The target is a glyoxalase from Lishizhenia, possibly a single domain of it.

Target sequence: MTNDEHLLALRTFEADIKANKSEVEEFQHRVLRPVLKHLNEKLLALIAQETHFQLLLKKSLPAKEKELELRNFIKKNKHFKFTSIGLTCALFTTEEFEFYLAHKKDLDKRISQMVEERVVSQF

Starting binder: SEQREFILQLEDRMDTAADMLQRKAAEIAAAPEQNEASQAALAQIVEDYNGLKGDFDELQAVAGNEDASEPLRSIDERLFELRLEIKALERSV

Modelled complex:
């Protein structure tokens, strides 16, 4: 089994790709979402081990204020952002990684936004 | 545009909620007799999600033609409350 075949076998979700989506939006649904679903527990564990994040979680705040503070913390955490992008890209097939490099600026932004949403929604 | 960015954020939030529901459904299915109350609560949350997803999809279809900021904020508030219900279900199991 090739390395790409092994990487594809990790994905338990297959996107329902609809017509009229751009190549980047199609990549988001076909590639990013299944990869991030596979990484879900590792992404949560990575941010949860940070002391400042733990202190933020313990604050007694209304739920909406807490969500806003979590989003702001994640947005400012460049180390977590780029580590998360690296973890995501490591699971791309060769062809997917070539596409990623061709659209890197847009996809880095998209991955960062999707990771933020995943973390905020589950804590 | 600002509205387009908000729609993309809502799409992510909807997708994440669906993933959370799928995970909870699998946990509840693994121990059905121990999770009867959670099964009923999950069924209600799934119905609520499907209704919300349907409303969001309808709104997306017209959003490029008109200002939809108020109904989109209503979708987001309903989705926020749904996420709280999903989280509460996880703690009760």
């Amino acid at each position: 089994m090739t390395n790409d075949e092994h990487l594809l076998a990790l994905r338990t979700f297959e996107a329902d790709i609809k017509a009229n989506k751009s190549e980047v939006e199609e990549f988001q649904h076909r590639v990013l979402r299944p990869v991030l679903k596979h990484l879900n527990e590792k992404l949560l564990a990575l941010i949860a081990q940070e002391t400042h994040f733990q202190l933020l979680l313990k604050k007694s705040l209304p739920a909406k204020e807490k969500e806003l503070e979590l989003r702001n913390f994640i947005k400012k955490n460049k180390h977590f952002k780029f580590t998360s992008i690296g973890l995501t890209c490591a699971l791309f097939t060769t062809e997917e990684f070539e596409f990623y490099l061709a659209h890197k600026k847009d996809l880095d932004k998209r991955i960062s936004q999707m990771v933020e949403e995943r973390v905020v929604s589950q804590f | 545009s600002e509205q387009r960015e908000f729609i993309l954020q809502l799409e992510d939030r909807m997708d994440t909620a669906a993933d959370m529901l799928q995970r909870k459904a699998a946990e509840i299915a693994a121990a059905p007799e121990q999770n009867e109350a959670s099964q009923a609560a999950l069924a209600q949350i799934v119905e609520d999600y499907n209704g919300l997803k349907g409303d969001f999809d309808e709104l997306q279809a017209v959003a490029g033609n008109e200002d939809a900021s108020e109904p989109l904020r209503s979708i987001d508030e309903r989705l926020f409350e749904l996420r709280l219900e999903i989280k509460a279900l996880e703690r009760s199991v």

All structures and binding effects described here were computed, not measured.

The first round tested T16V+L42M, and the predicted verdict was beneficial. On the binder's first helix, T16 had rested against target S121, whereas V16 packed against target R118. Valine replaces threonine's hydroxyl with a methyl, which may suit the aliphatic stem of an arginine. Position 42, on the second helix, made no lasting target contact with either side chain. The credit could not be divided, and both mutations entered the incumbent.

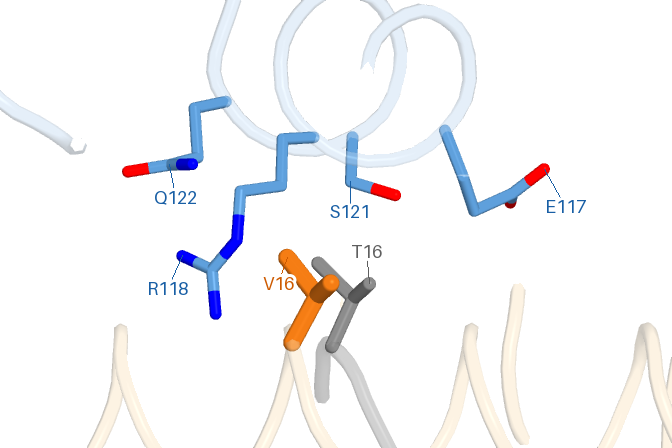
T16V near target E117, R118, S121 and Q122, with the old side chain gray, the new one orange and target residues blue. Dashes in these pictures mark polar contacts in a single prediction; the text counts only contacts that most of the models share.

As far as predicted binding went, D15W+F80E was neutral. W15 gave up the aspartate's salt bridge to target R33 but lay against both R33 and M114. On the third helix, E80 lost the phenylalanine's contacts with target A63, K64 and E67. New packing may have offset those losses, but the incumbent stayed.

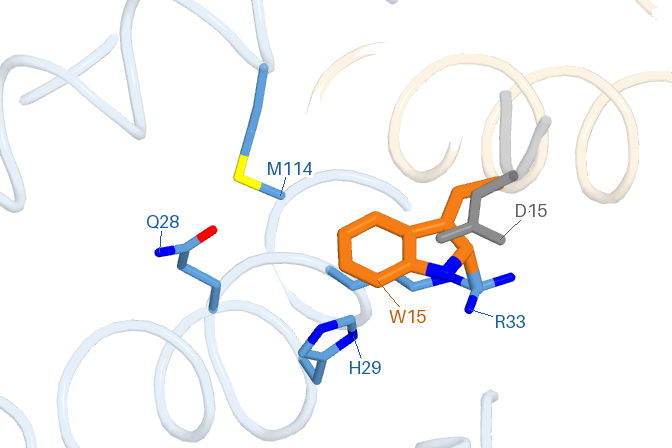
D15W with target Q28, H29, R33 and M114.

Following L84V+R91L, the modelled complex showed essentially unchanged binding. The shorter V84 no longer reached target A63, and loop position 91 had no persistent contact before or after. The A63 contact seemed dispensable, and neither mutation was kept.

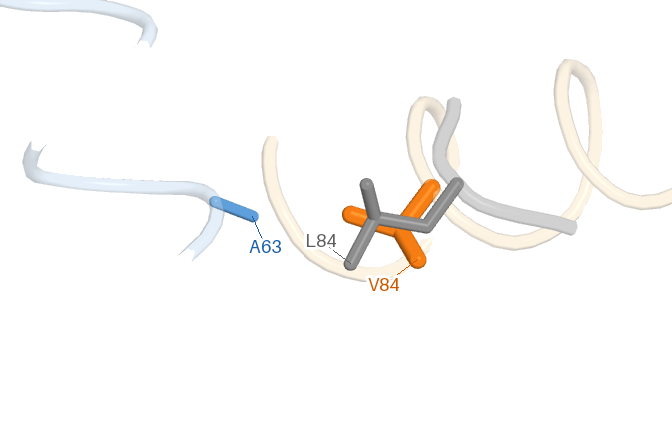
L84V with target A63.

Introducing V16Q+K87Y brought a steep decline in predicted binding. Q16 spread across target E117, R118 and S121, while binder M20 lost its packing on target Q122. Y87, like the lysine before it, only grazed the target's C-terminus. A polar amide may have been poorly accommodated where valine had sat, though the loss of lysine's charge could also have mattered. The pair was discarded.

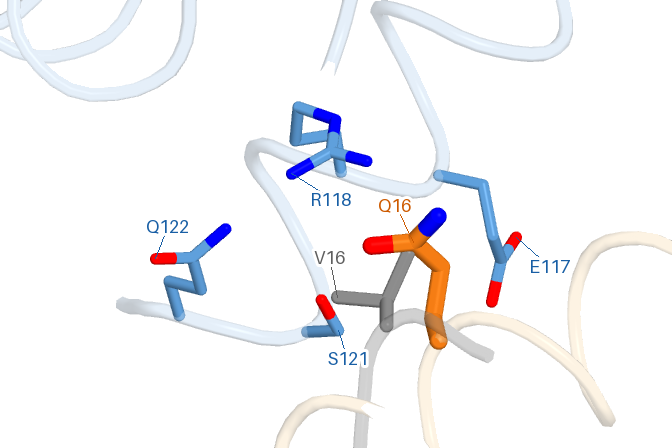
V16Q with target E117, R118, S121 and Q122.

The computed affinity of Q22D+R91E came out about even with the incumbent's. Q22 had hydrogen-bonded to target K37, and the shorter aspartate hardly reached that lysine despite its complementary charge. Position 91 again stayed clear of the target. Neither mutation was adopted.

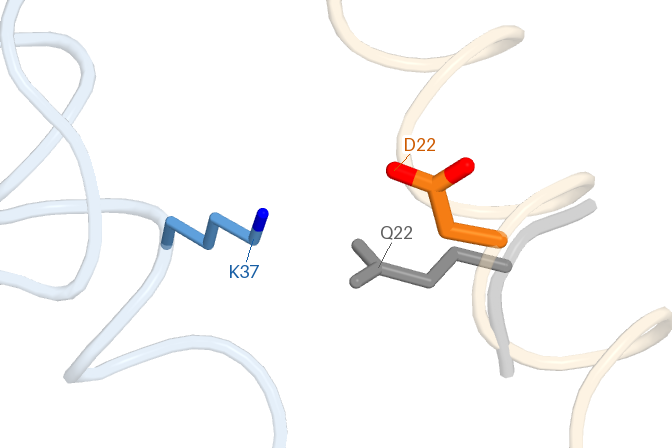
Q22D with target K37.

For E5Q+D57E, the predicted effect was inconsequential. Q5 lost the glutamate's salt bridge to target R110 and merely brushed Q113, but binder D12 picked up a bridge to R110, perhaps compensating. Position 57, on the second helix, had no stable target contact either way. The incumbent stood.

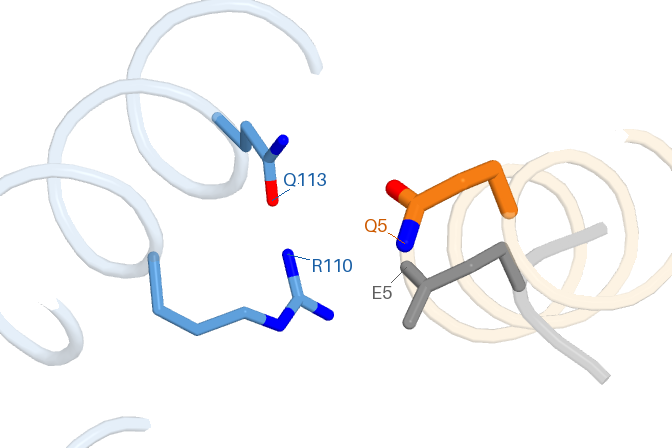
E5Q with target R110 and Q113.

In terms of modelled binding, R23Y+F80Y was neutral. R23 had formed a salt bridge with target E41 and a hydrogen bond with Q122, while sitting near the like-charged R118. Y23 instead packed against target K37 and N40 and hydrogen-bonded to R118 and the K37 backbone. Y80 kept only a glancing contact with target A63. Gains and losses may have cancelled, and the pair was set aside.

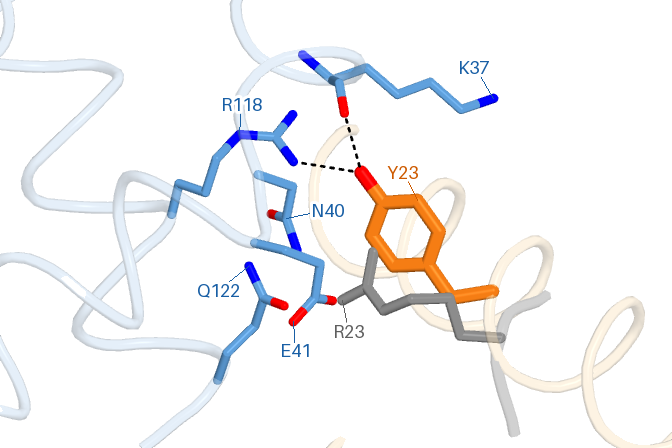
R23Y with target K37, N40, E41, R118 and Q122.

After A18G+Q60N, the complex showed improved predicted binding. Neither position, on the first and second helices respectively, held a lasting target contact before or after. Elsewhere, binder K87 gained a hydrogen bond to the backbone of target S121 and packed against Q122, while binder E11 lost a salt bridge to target K21. A subtle repositioning of the binder is possible, but the contacts did not really explain the gain. Both mutations joined the incumbent.

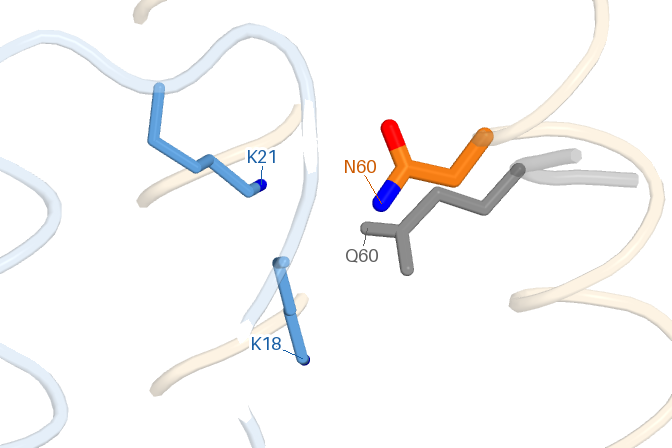
Q60N with target K18 and K21.

Introducing R13T+F80D gave a decline in computed binding. T13 still touched target E117, but with a hydrogen bond in place of the salt bridge. D80 abandoned the ring's packing and put a negative charge near target E67. Repulsion there could explain why aspartate fared worse than the earlier glutamate, which made no such approach, but R13T was equally suspect. Both were dropped.

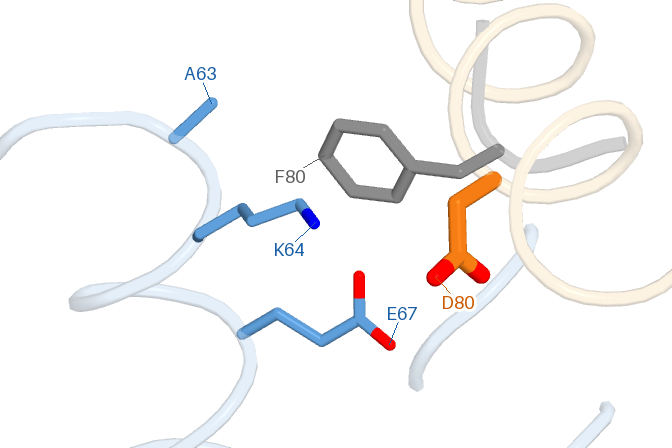
F80D with target A63, K64 and E67.

The predicted affinity of E11Q+F80L fell behind the incumbent's. E11 had packed against and hydrogen-bonded to target H29, whereas Q11 turned to R33, and binder D15 lost its packing there. L80 only skimmed target K64 and E67, so hydrophobicity alone did not reproduce the ring's contacts. Neither mutation was retained.

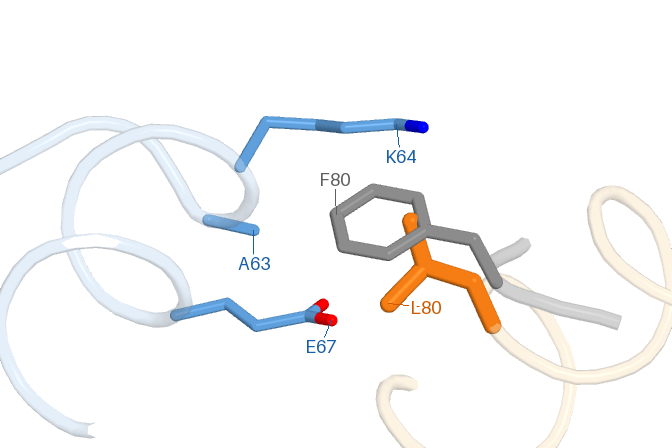
F80L with target A63, K64 and E67.

D15L+K87I was predicted to be detrimental. L15 stayed against target R33 but could not form the salt bridge. I87, lacking lysine's amine and reach, lost the hydrogen bond to the target S121 backbone and the packing on Q122. Since tryptophan at 15 had been tolerated without the bridge, I would lean toward blaming position 87. The incumbent was unchanged.

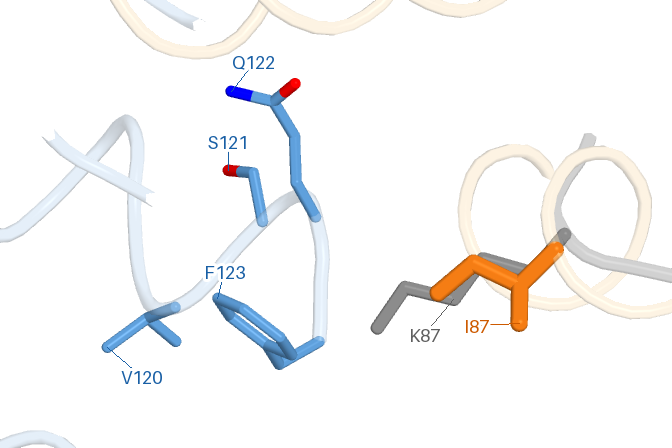
K87I with target V120, S121, Q122 and F123.

For modelled binding, E11R+L84I was detrimental. R11 left target H29 and lay against R33, bringing like charges together, while I84 scarcely reached target A63. Losing A63 had cost little before, which pointed toward position 11. Both replacements there removed an acid, moved onto R33 and coincided with loss of binder D15's packing. This pair was also discarded.

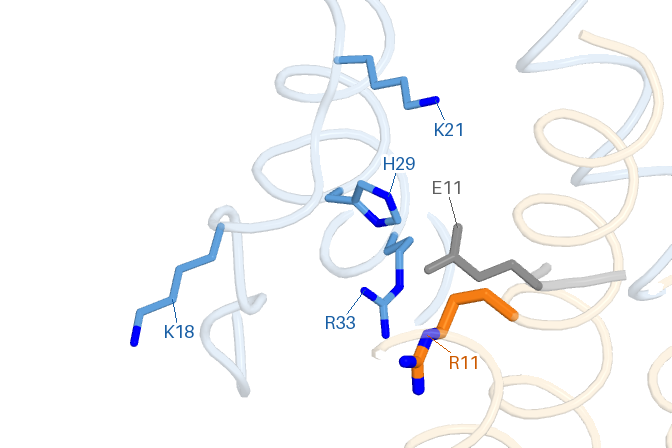
E11R with target K18, K21, H29 and R33.

Following V16L+R83Y, the complex showed impaired predicted binding. L16 extended from target R118 to S121 and Q122, but binder D19 lost its salt bridge to R118. Y83 kept the packing on target S121 while forfeiting arginine's hydrogen bond to it and the bridges to E67 and E117. Those lost charge pairs plausibly outweighed the added packing, and the incumbent remained.

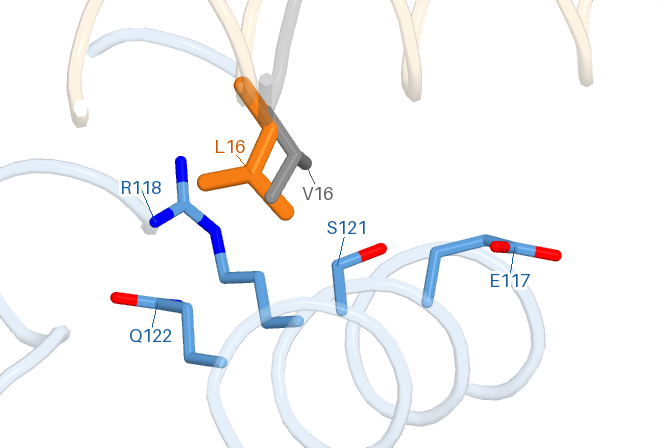
V16L with target E117, R118, S121 and Q122.

With R4M+K87N came a decline in predicted binding. M4 lost the salt bridge to target E25 and found nothing to replace it. N87 preserved the hydrogen bond to the target S121 backbone but not the packing on Q122. Each mutation removed a positive charge and either could have been responsible, so neither was kept.

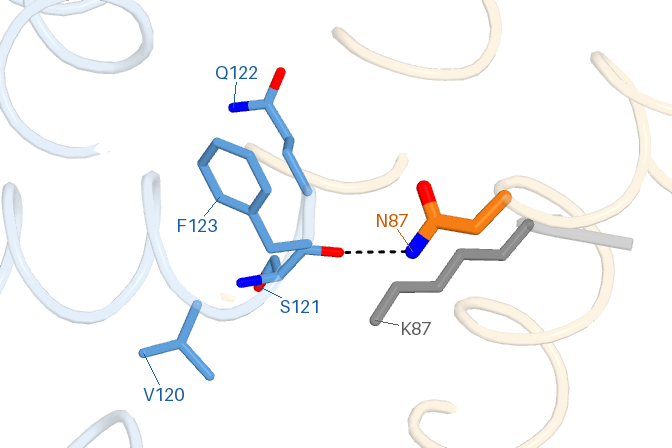
K87N with target V120, S121, Q122 and F123.

The computed affinity of D15E+V16F came out far behind the incumbent's. E15 retained both the packing and the salt bridge with target R33. F16 pressed against target E117, R118 and S121, while binder R83 lost its hydrogen bond to S121 and binder E5 its bridge to target R110. Crowding by the rigid ring seemed the likelier cause, though it was not tested alone. The pair was dropped.

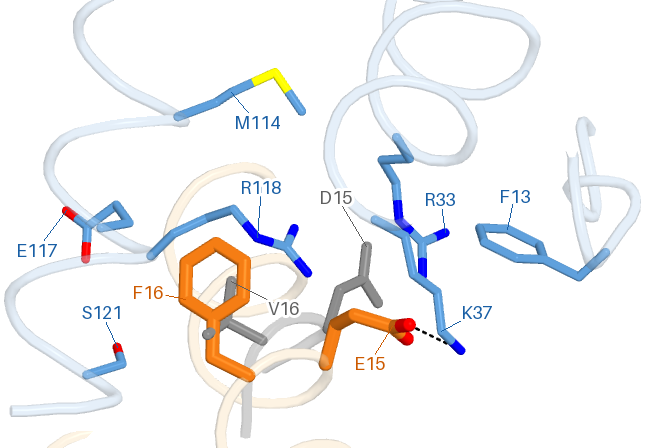
V16F and D15E with target F13, R33, K37, M114, E117, R118 and S121.

The predicted verdict on L8I+V16K was inconsequential. I8 kept leucine's contact with target E25 and added R110. K16 packed against target E117 and R118, despite sharing the latter's charge. Length alone was therefore not prohibitive at 16: lysine's flexibility and the nearby acid may have helped, or I8 may have masked a cost. The incumbent was retained.

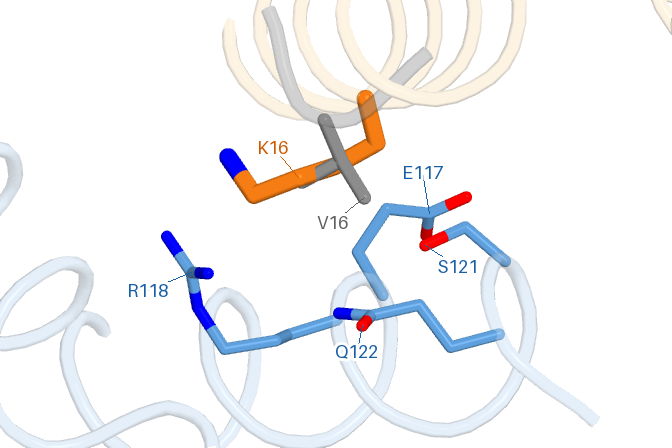
V16K with target E117, R118, S121 and Q122.

The best design thus carried T16V+A18G+L42M+Q60N. It had a confidently modelled interface and was predicted to bind far better than the starting binder.

Final binder: SEQREFILQLEDRMDVAGDMLQRKAAEIAAAPEQNEASQAAMAQIVEDYNGLKGDFDELNAVAGNEDASEPLRSIDERLFELRLEIKALERSV

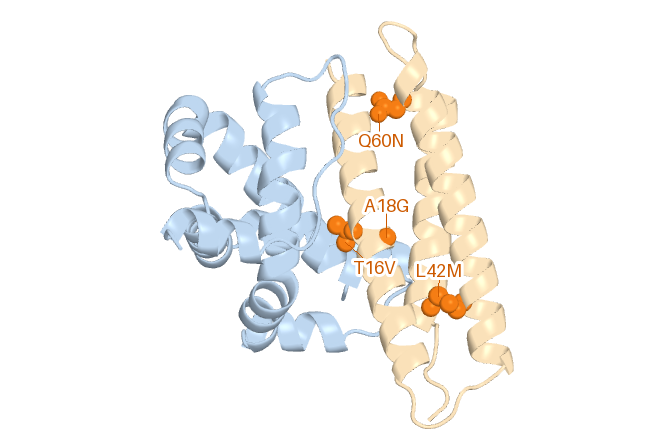
The final complex, with the target pale blue, the binder pale orange and side chains differing from the start as orange spheres.

The predictions favor a binder whose first helix complements this target's charges. Acids at binder positions 5, 15 and 19 meet target R110, R33, K37 and R118, and another at 11 meets H29. Arginines at binder positions 4, 13 and 23 answer target E25, E117 and E41. Between them, the models favor a compact valine at 16 against target R118, flanked by binder D12 on target M114 and E117 and binder M20 on target S121 and Q122.

On the third helix, the predictions favor arginine at 83, bridging target E67 and E117, and lysine at 87, reaching the target's C-terminal residues. Every variant replacing either was predicted to bind less well. Phenylalanine at 80 gave the fullest packing on target A63, K64 and E67, although some replacements were tolerated, as were changes at binder positions 5, 22, 23 and 91. The changes to avoid appear to be phenylalanine or glutamine at 16, loss of the acid at 11, and an aspartate at 80 facing target E67. Because mutations always came in pairs, each of these preferences remains an inference.